# Mutations in a minibinder against a DUF2004 domain protein

The starting design is a helical, 63-residue minibinder that lies across the strands and adjoining loops of its target, a DUF2004 domain-containing protein from Breznakiella homolactica. All structures and binding effects described here are computed, not measured.

Target sequence: MGLRKTSNSADIFMVRRGETMGKYTTKYFGEITIDESSDFEFIETSYRNQAIHISLSDCSLYGPELKTCLGILDRYAEIDVMARKAILENFPGDETVAYYFECHFDSLEEEFLMKIFGVQRFDEFDIARTTAGLGYPDLLFGIEDGKINFSVDYMVSKDYSDEILCVKMDRDLNVTGFSHES

Starting binder sequence: MDLKSKLKFEKRLKDPMYQKFAVYHMVEEGYEKEEIIEMIEKYAPEERREELLNFLEKLLKKR

Co-folded model of the target and the binder:
């Protein structure tokens, strides 16, 4: 052990043994536990009764940026609104955004296209309806040049598609780009 | 590993934001250690390979 008791043994032990383990009360996700020395945290949680995931790559590199990350989590609802707006405003002008939706019309049966998009052909595609109908996103955090950035990850349907539309954001909540993952 | 999975994990391993996410999920999906090593060595940037291999070892020790 090596711990010396200074006040409350449970408090000191928790700090010493989990000197990298933090418990954080979040606005939307209750209490979460983050090992600040970890290479990767994967948090399974929910938002408004929908399952979502939050992941943090390279937590040991965050340092003070962990507080920034927690602050971003507390803006989840605002981030969701901003990311949906970015998708809406960049369709069809951004190639990644446009192809993310279009690719489903070549791969899915008409029944599933109707369930997801309300239409069977891409020339009938309604971006406003579709962005409003997206499920709640996952958040994926990373660090670049000592600064947090993150991805707001949407799927048109967890049941019928494994395609992910990623809205990339910096720590100031500027949209920096889009990617299409699987 | 089938072709669709290879393409998925190849893409993730090339993206700094997704590299550890990819390794984590290859373990979760039950791929063999040797397959995961091959994917990392083939597709991850050279400067990231040692770190990702160490991360893989850490994940496998937890099982």
């Amino acid at each position: 052990m090596g711990l010396r008791k200074t006040s409350n043994s449970a408090d000191i032990f928790m700090v010493r043994r989990g000197e990298t383990m933090g418990k954080y009360t979040t606005k939307y996700f209750g209490e979460i536990t983050i090992d600040e020395s970890s290479d990767f945290e994967f948090i399974e949680t929910s938002y408004r009764n929908q399952a979502i995931h939050i992941s943090l790559s390279d937590c040991s590199l965050y340092g003070p940026e962990l507080k920034t990350c927690l602050g971003i989590l507390d803006r989840y609802a605002e981030i969701d609104v901003m990311a949906r707006k970015a998708i809406l405003e960049n369709f069809p002008g951004d190639e990644t955004v446009a192809y993310y939706f279009e690719c489903h019309f070549d791969s899915l049966e008409e029944e599933f296209l109707m369930k997801i998009f309300g239409v069977q052909r891409f020339d009938e595609f309604d971006i406003a309806r579709t962005t409003a109908g997206l499920g709640y996103p996952d958040l994926l955090f990373g660090i670049e040049d000592g600064k947090i950035n993150f991805s707001v990850d949407y799927m048109v349907s967890k049941d019928y598609s494994d395609e992910i539309l990623c809205v990339k954001m910096d720590r100031d909540l500027n949209v920096t780009g889009f990617s299409h993952e699987s | 590993m089938d072709l669709k999975s290879k393409l998925k994990f190849e893409k993730r391993l090339k993206d700094p934001m997704y590299q550890k996410f990819a390794v984590y999920h290859m373990v979760e999906e039950g791929y063999e250690k040797e397959e995961i090593i091959e994917m990392i060595e083939k597709y991850a940037p050279e400067e990231r390979r040692e770190e990702l291999l160490n991360f893989l070892e850490k994940l496998l020790k937890k099982r």

Binder helix 1 meets the target's C-terminal residues, and the following loop sets Met17 and Tyr18 against the strands. Helices 2 and 4 cover target Phe40 and Phe42 and place basic side chains beside target Asp39 and Asp58. Each variant carries one mutation relative to the parent, the best design so far.

## 1. Lys61Glu

Binder Lys61, in helix 4, has no persistent target contact. Relative to the parent, glutamate lowers the predicted affinity. Glu61 makes no steady contact either, but binder Lys58 loses its salt bridge to target Asp39, so the charge reversal may act by diverting this neighbor.

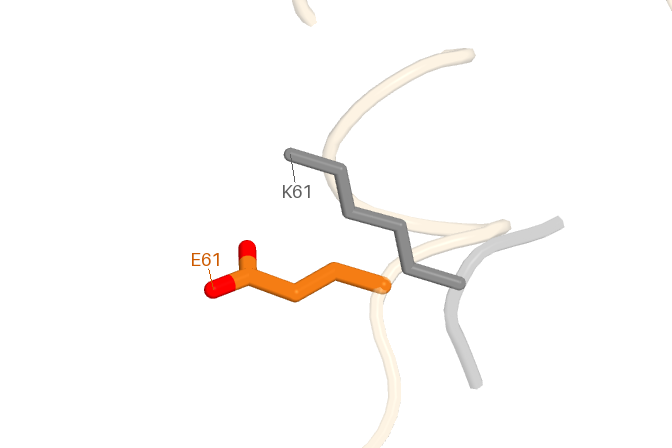
Lys61Glu, with the old side chain gray and the new one orange; target residues, otherwise blue, are too distant to be drawn. Only one of the repeated predictions is pictured each time, with dashes for its possible hydrogen bonds; the text follows the consensus of the predictions, so the two can differ.

## 2. Arg48Lys

Binder Arg48, in helix 4, forms a salt bridge with target Asp58. For the lysine variant, computed affinity holds steady, and the parent is retained. Lys48 has no lasting target contact, which suggests that this bridge contributes little.

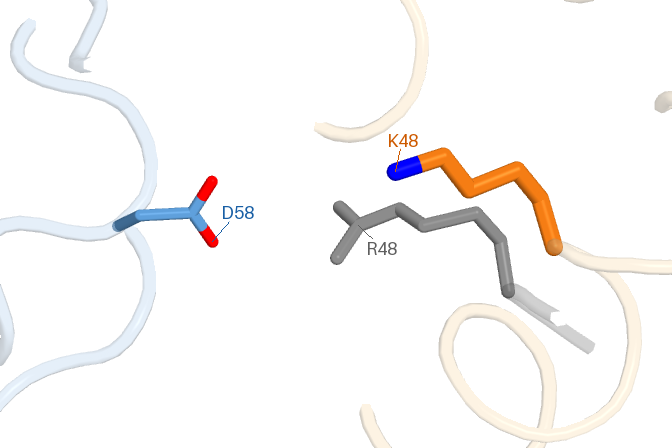
Arg48Lys beside target Asp58.

## 3. Phe21Tyr

Binder Phe21, in helix 2, rests against target Phe40, Phe42 and Leu140. The tyrosine variant's predicted affinity rises above the parent's, and it becomes the new parent. Tyr21 touches Phe40 and Leu140, while binder Lys11 gains a hydrogen bond to target Ser182. The added hydroxyl has no evident partner, so the contacts do not clearly explain the gain.

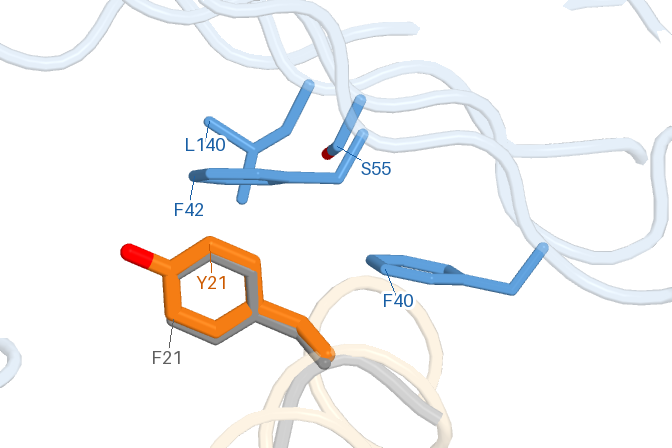
Phe21Tyr among target Phe40, Phe42, Ser55 and Leu140.

## 4. Phe55His

Binder Phe55, in helix 4, lies against target Asp39 and Phe40. Bearing histidine here, the binder is predicted to bind far less strongly. His55 keeps only Phe40, and binder Tyr21 loses its contact with that ring. The smaller, more polar side chain probably loosens the aromatic cluster.

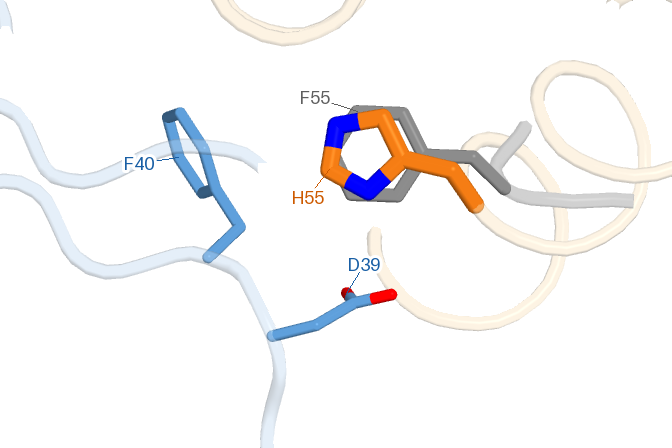
Phe55His beside target Asp39 and Phe40.

## 5. Tyr21Ala

Binder Tyr21 spans target Phe40 and Leu140. Following its mutation to alanine, modelled binding is much weaker. Ala21 reaches only Phe40, and its methyl group presumably leaves much of this hydrophobic patch uncovered.

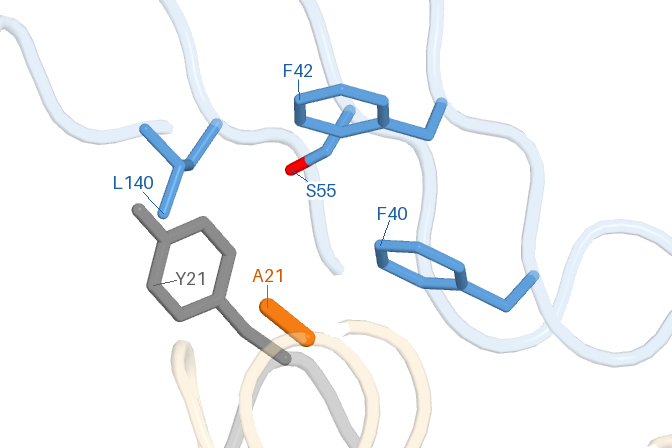
Tyr21Ala with target Phe40, Phe42, Ser55 and Leu140.

## 6. Met17Gly

Met17, in the binder loop, contacts target Phe141, Asn149 and Phe150. With glycine in place, predicted binding is far weaker than for the parent. Gly17 only grazes target Ser57, and binder Tyr18 loses a contact with target Cys166. Lost packing and a more flexible loop are both plausible causes.

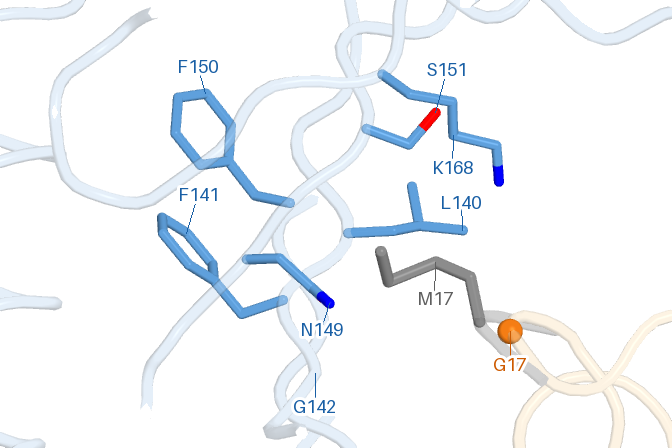
Met17Gly against target residues including Phe141, Asn149 and Phe150.

## 7. Tyr21His

Histidine replaces binder Tyr21, the ring that covers target Phe40 and Leu140. Computed affinity is lowered relative to the parent. His21 touches both residues as well as target Phe42, so the likely fault is chemical: a smaller, more polar ring is a poorer match for a nonpolar surface.

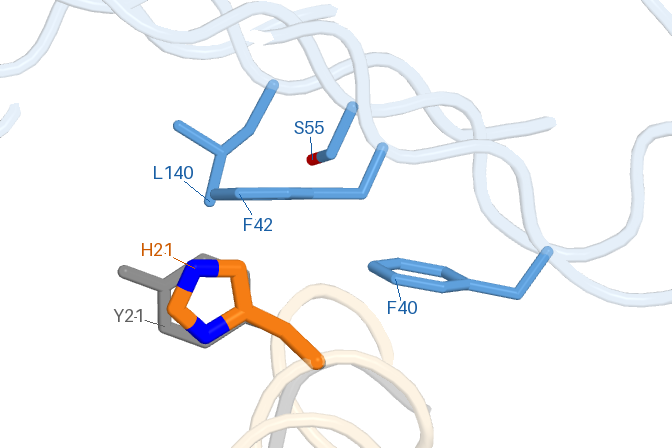
Tyr21His among target Phe40, Phe42, Ser55 and Leu140.

## 8. Arg12Tyr

Binder Arg12, in helix 1, hydrogen-bonds to the backbone of target Ser182. For the tyrosine variant, predicted affinity declines sharply. Tyr12 leans on target Glu181 instead, and binder Tyr18 loses its hydrogen bond to target Asp153. A flexible, positive donor appears to suit the acidic end of the target chain better than an aromatic ring.

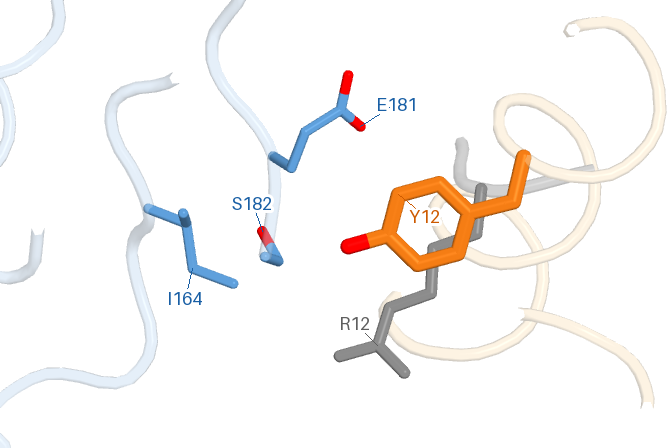
Arg12Tyr near target Ile164, Glu181 and Ser182.

## 9. Glu51Leu

Binder Glu51, in helix 4, sits near the like charge of target Asp58. The leucine variant's expected affinity sinks below the parent's. Leu51 merely brushes Asp58. Removing a repulsion would ordinarily help, and the contacts offer no clear reason for the loss.

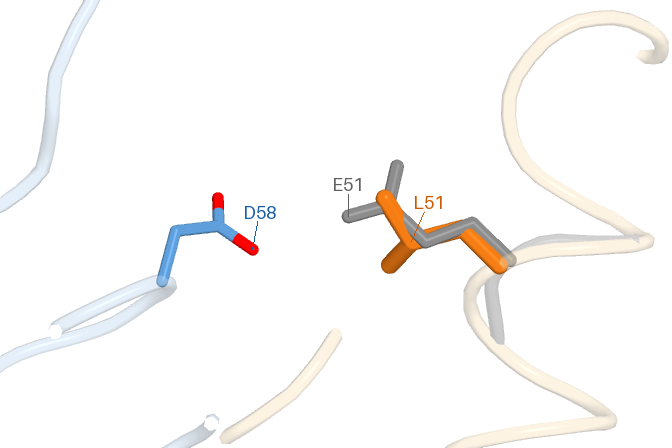
Glu51Leu beside target Asp58.

## 10. Lys20Arg

Binder Lys20, in helix 2, lies along target Phe40 and forms salt bridges with target Asp39 and Asp58. Bearing arginine, the binder is predicted to bind much less strongly. Arg20 cannot be placed reliably, so its contacts are unknown. Because the charge is conserved, the result suggests that side-chain shape also matters here.

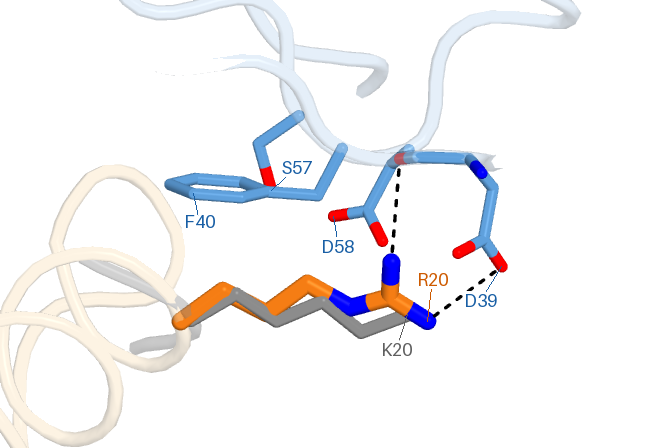
Lys20Arg with target Asp39, Phe40, Ser57 and Asp58.

## 11. Lys8His

Binder Lys8, in helix 1, touches target Ser182. Following mutation to histidine, the binder is expected to bind far more weakly. His8 keeps the contact and hydrogen-bonds to the Ser182 backbone, but binder Lys11 and Arg12 lose their hydrogen bonds to that residue. Histidine may displace better partners while also giving up a useful positive charge.

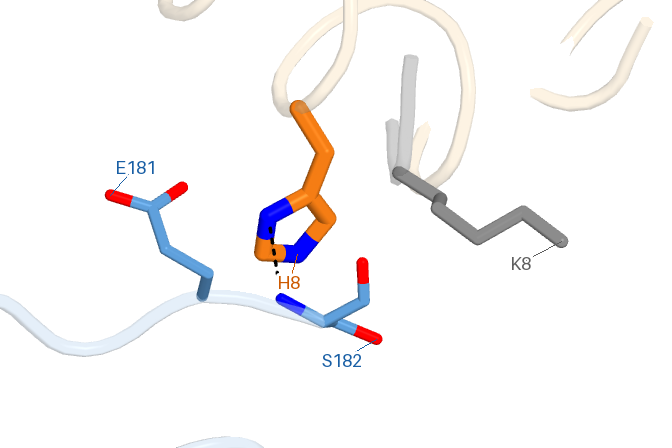
Lys8His beside target Glu181 and Ser182.

## 12. Met17Leu

Leucine replaces binder Met17, which sits on target Phe141, Asn149 and Phe150. With this mutation in place, predicted binding is stronger, and the variant becomes the parent. Leu17 keeps Phe141 and Phe150 and exchanges Asn149 for target Ser151 and Lys168. Its branched, less flexible side chain probably fits the strand surface more snugly. The hydrogen bond from binder Lys11 to target Ser182 disappears, so that bond seems dispensable.

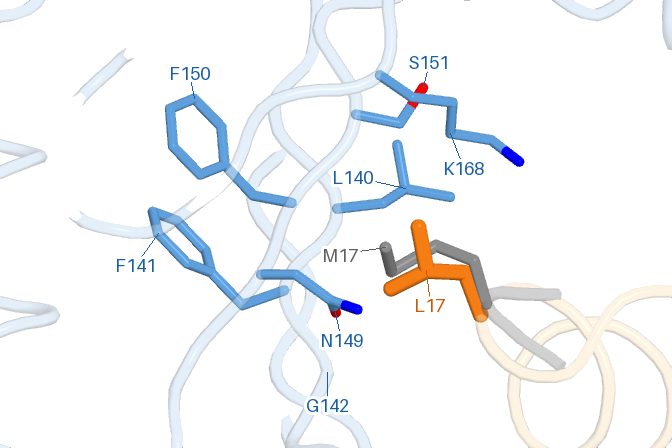
Met17Leu against target residues including Phe141, Phe150, Ser151 and Lys168.

## 13. Tyr18Arg

Tyr18, in the binder loop, contacts target Leu140 and Glu181 and hydrogen-bonds to target Ser151 and Asp153. Arginine raises the computed affinity relative to the parent and is carried forward. Arg18 preserves the packing and the Ser151 bond while forming salt bridges with Asp153 and Glu181. The backbone of binder Leu17 also gains a hydrogen bond to target Ser57. Charge pairing in this acidic site is the likely benefit.

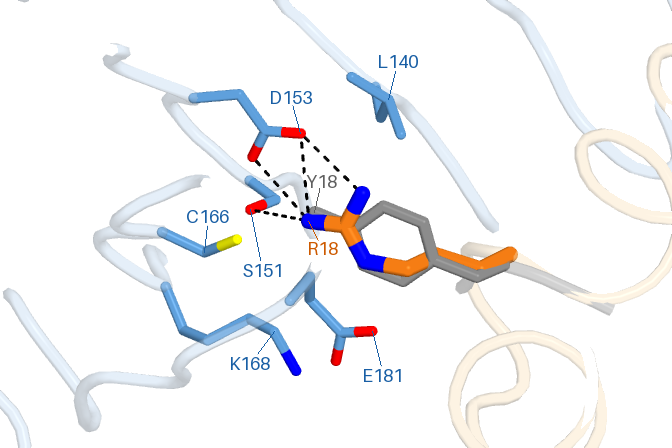
Tyr18Arg among target residues including Leu140, Ser151, Asp153 and Glu181.

## 14. Tyr24Phe

Binder Tyr24, in helix 2, rests on target Phe40 and Phe42. For the phenylalanine variant, predicted affinity is about unchanged, so the parent keeps tyrosine. Phe24 contacts the same rings, implying that the hydroxyl adds little.

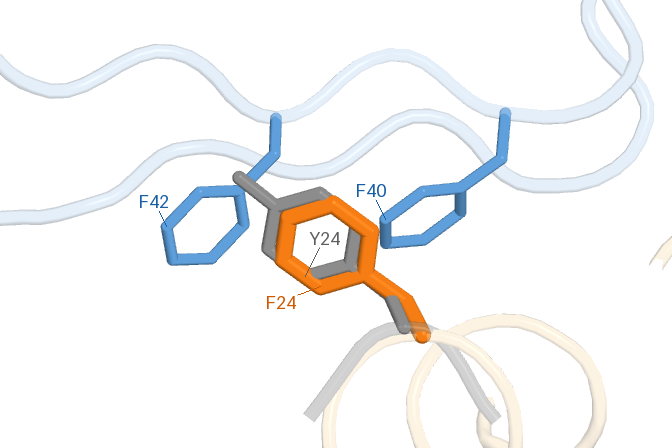
Tyr24Phe beside target Phe40 and Phe42.

## 15. Arg18Gln

Binder Arg18 pairs with target Asp153 and Glu181 and hydrogen-bonds to target Ser151. The glutamine variant's modelled affinity falls far below the parent's. Gln18 still touches target Leu140 and Glu181, but the salt bridges and hydrogen bond are gone, as is the bond from binder Leu17 to target Ser57. The shorter, neutral side chain seems unable to sustain a polar network that tyrosine and arginine both engage.

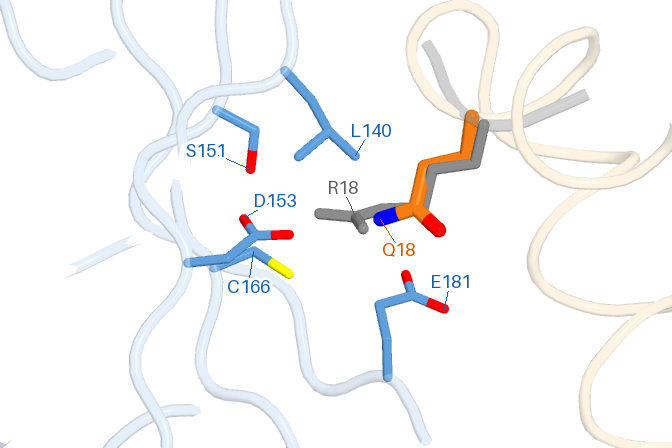
Arg18Gln with target Leu140, Ser151, Asp153, Cys166 and Glu181.

## 16. Lys20Trp

Tryptophan replaces binder Lys20, which bridges target Asp39 and Asp58. Bearing this mutation, the binder is predicted to bind less strongly. Trp20 contacts target Asp39, Phe40, Ser57 and Asp58 and hydrogen-bonds to Asp58, but it forms no salt bridges. Binder Asp15 also loses its bridge to target Lys168. Broader packing apparently does not repay the lost charge pairs.

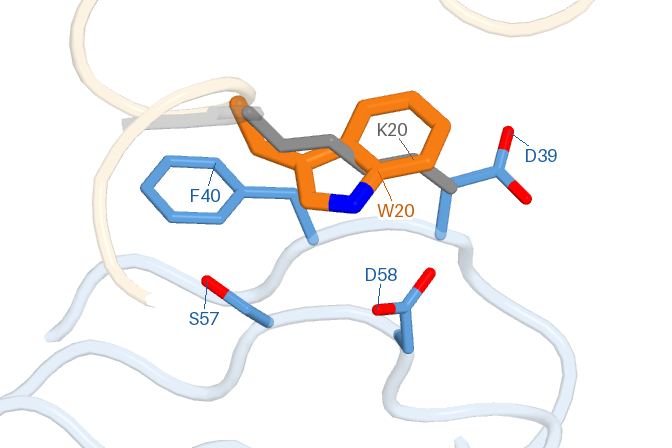
Lys20Trp among target Asp39, Phe40, Ser57 and Asp58.

## Final design and target preferences

The best design combines Phe21Tyr, Met17Leu and Tyr18Arg. Its interface is modelled with confidence, and its predicted binding is far stronger than that of the starting design.

Final binder sequence: MDLKSKLKFEKRLKDPLRQKYAVYHMVEEGYEKEEIIEMIEKYAPEERREELLNFLEKLLKKR

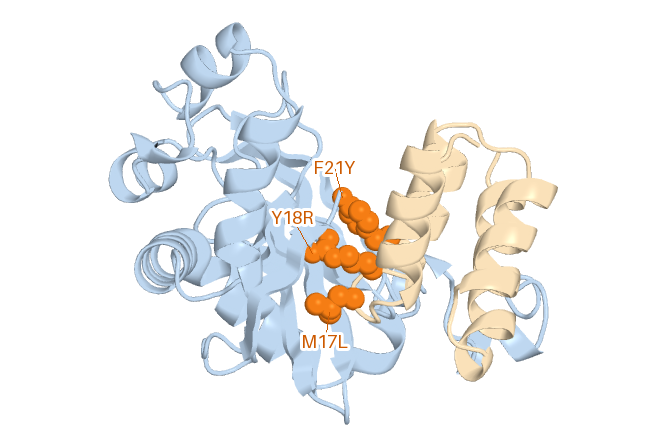
The final complex, with the target pale blue, the binder pale orange and the mutated side chains Leu17, Arg18 and Tyr21 as orange spheres.

The predictions favor an interface centered on binder positions 17, 18, 20 and 21. Position 17 does best with a branched hydrophobic side chain, leucine, against the strands, and position 18 with arginine reaching target Asp153 and Glu181. Position 20 prefers lysine between target Asp39 and Asp58. Large aromatic rings suit the patch formed by target Phe40, Phe42 and Leu140: tyrosine at binder position 21, tyrosine or phenylalanine at 24, and phenylalanine at 55. Binder Lys8 and Arg12 are worth retaining beside the target's C-terminus.

The predictions disfavor very small side chains at binder positions 17 and 21, histidine at 21 or 55, glutamine at 18, and bulkier replacements at 20. Glu51Leu and Lys61Glu also weaken predicted binding, so neither an apparent charge repulsion nor a lack of target contact makes a position safe to change.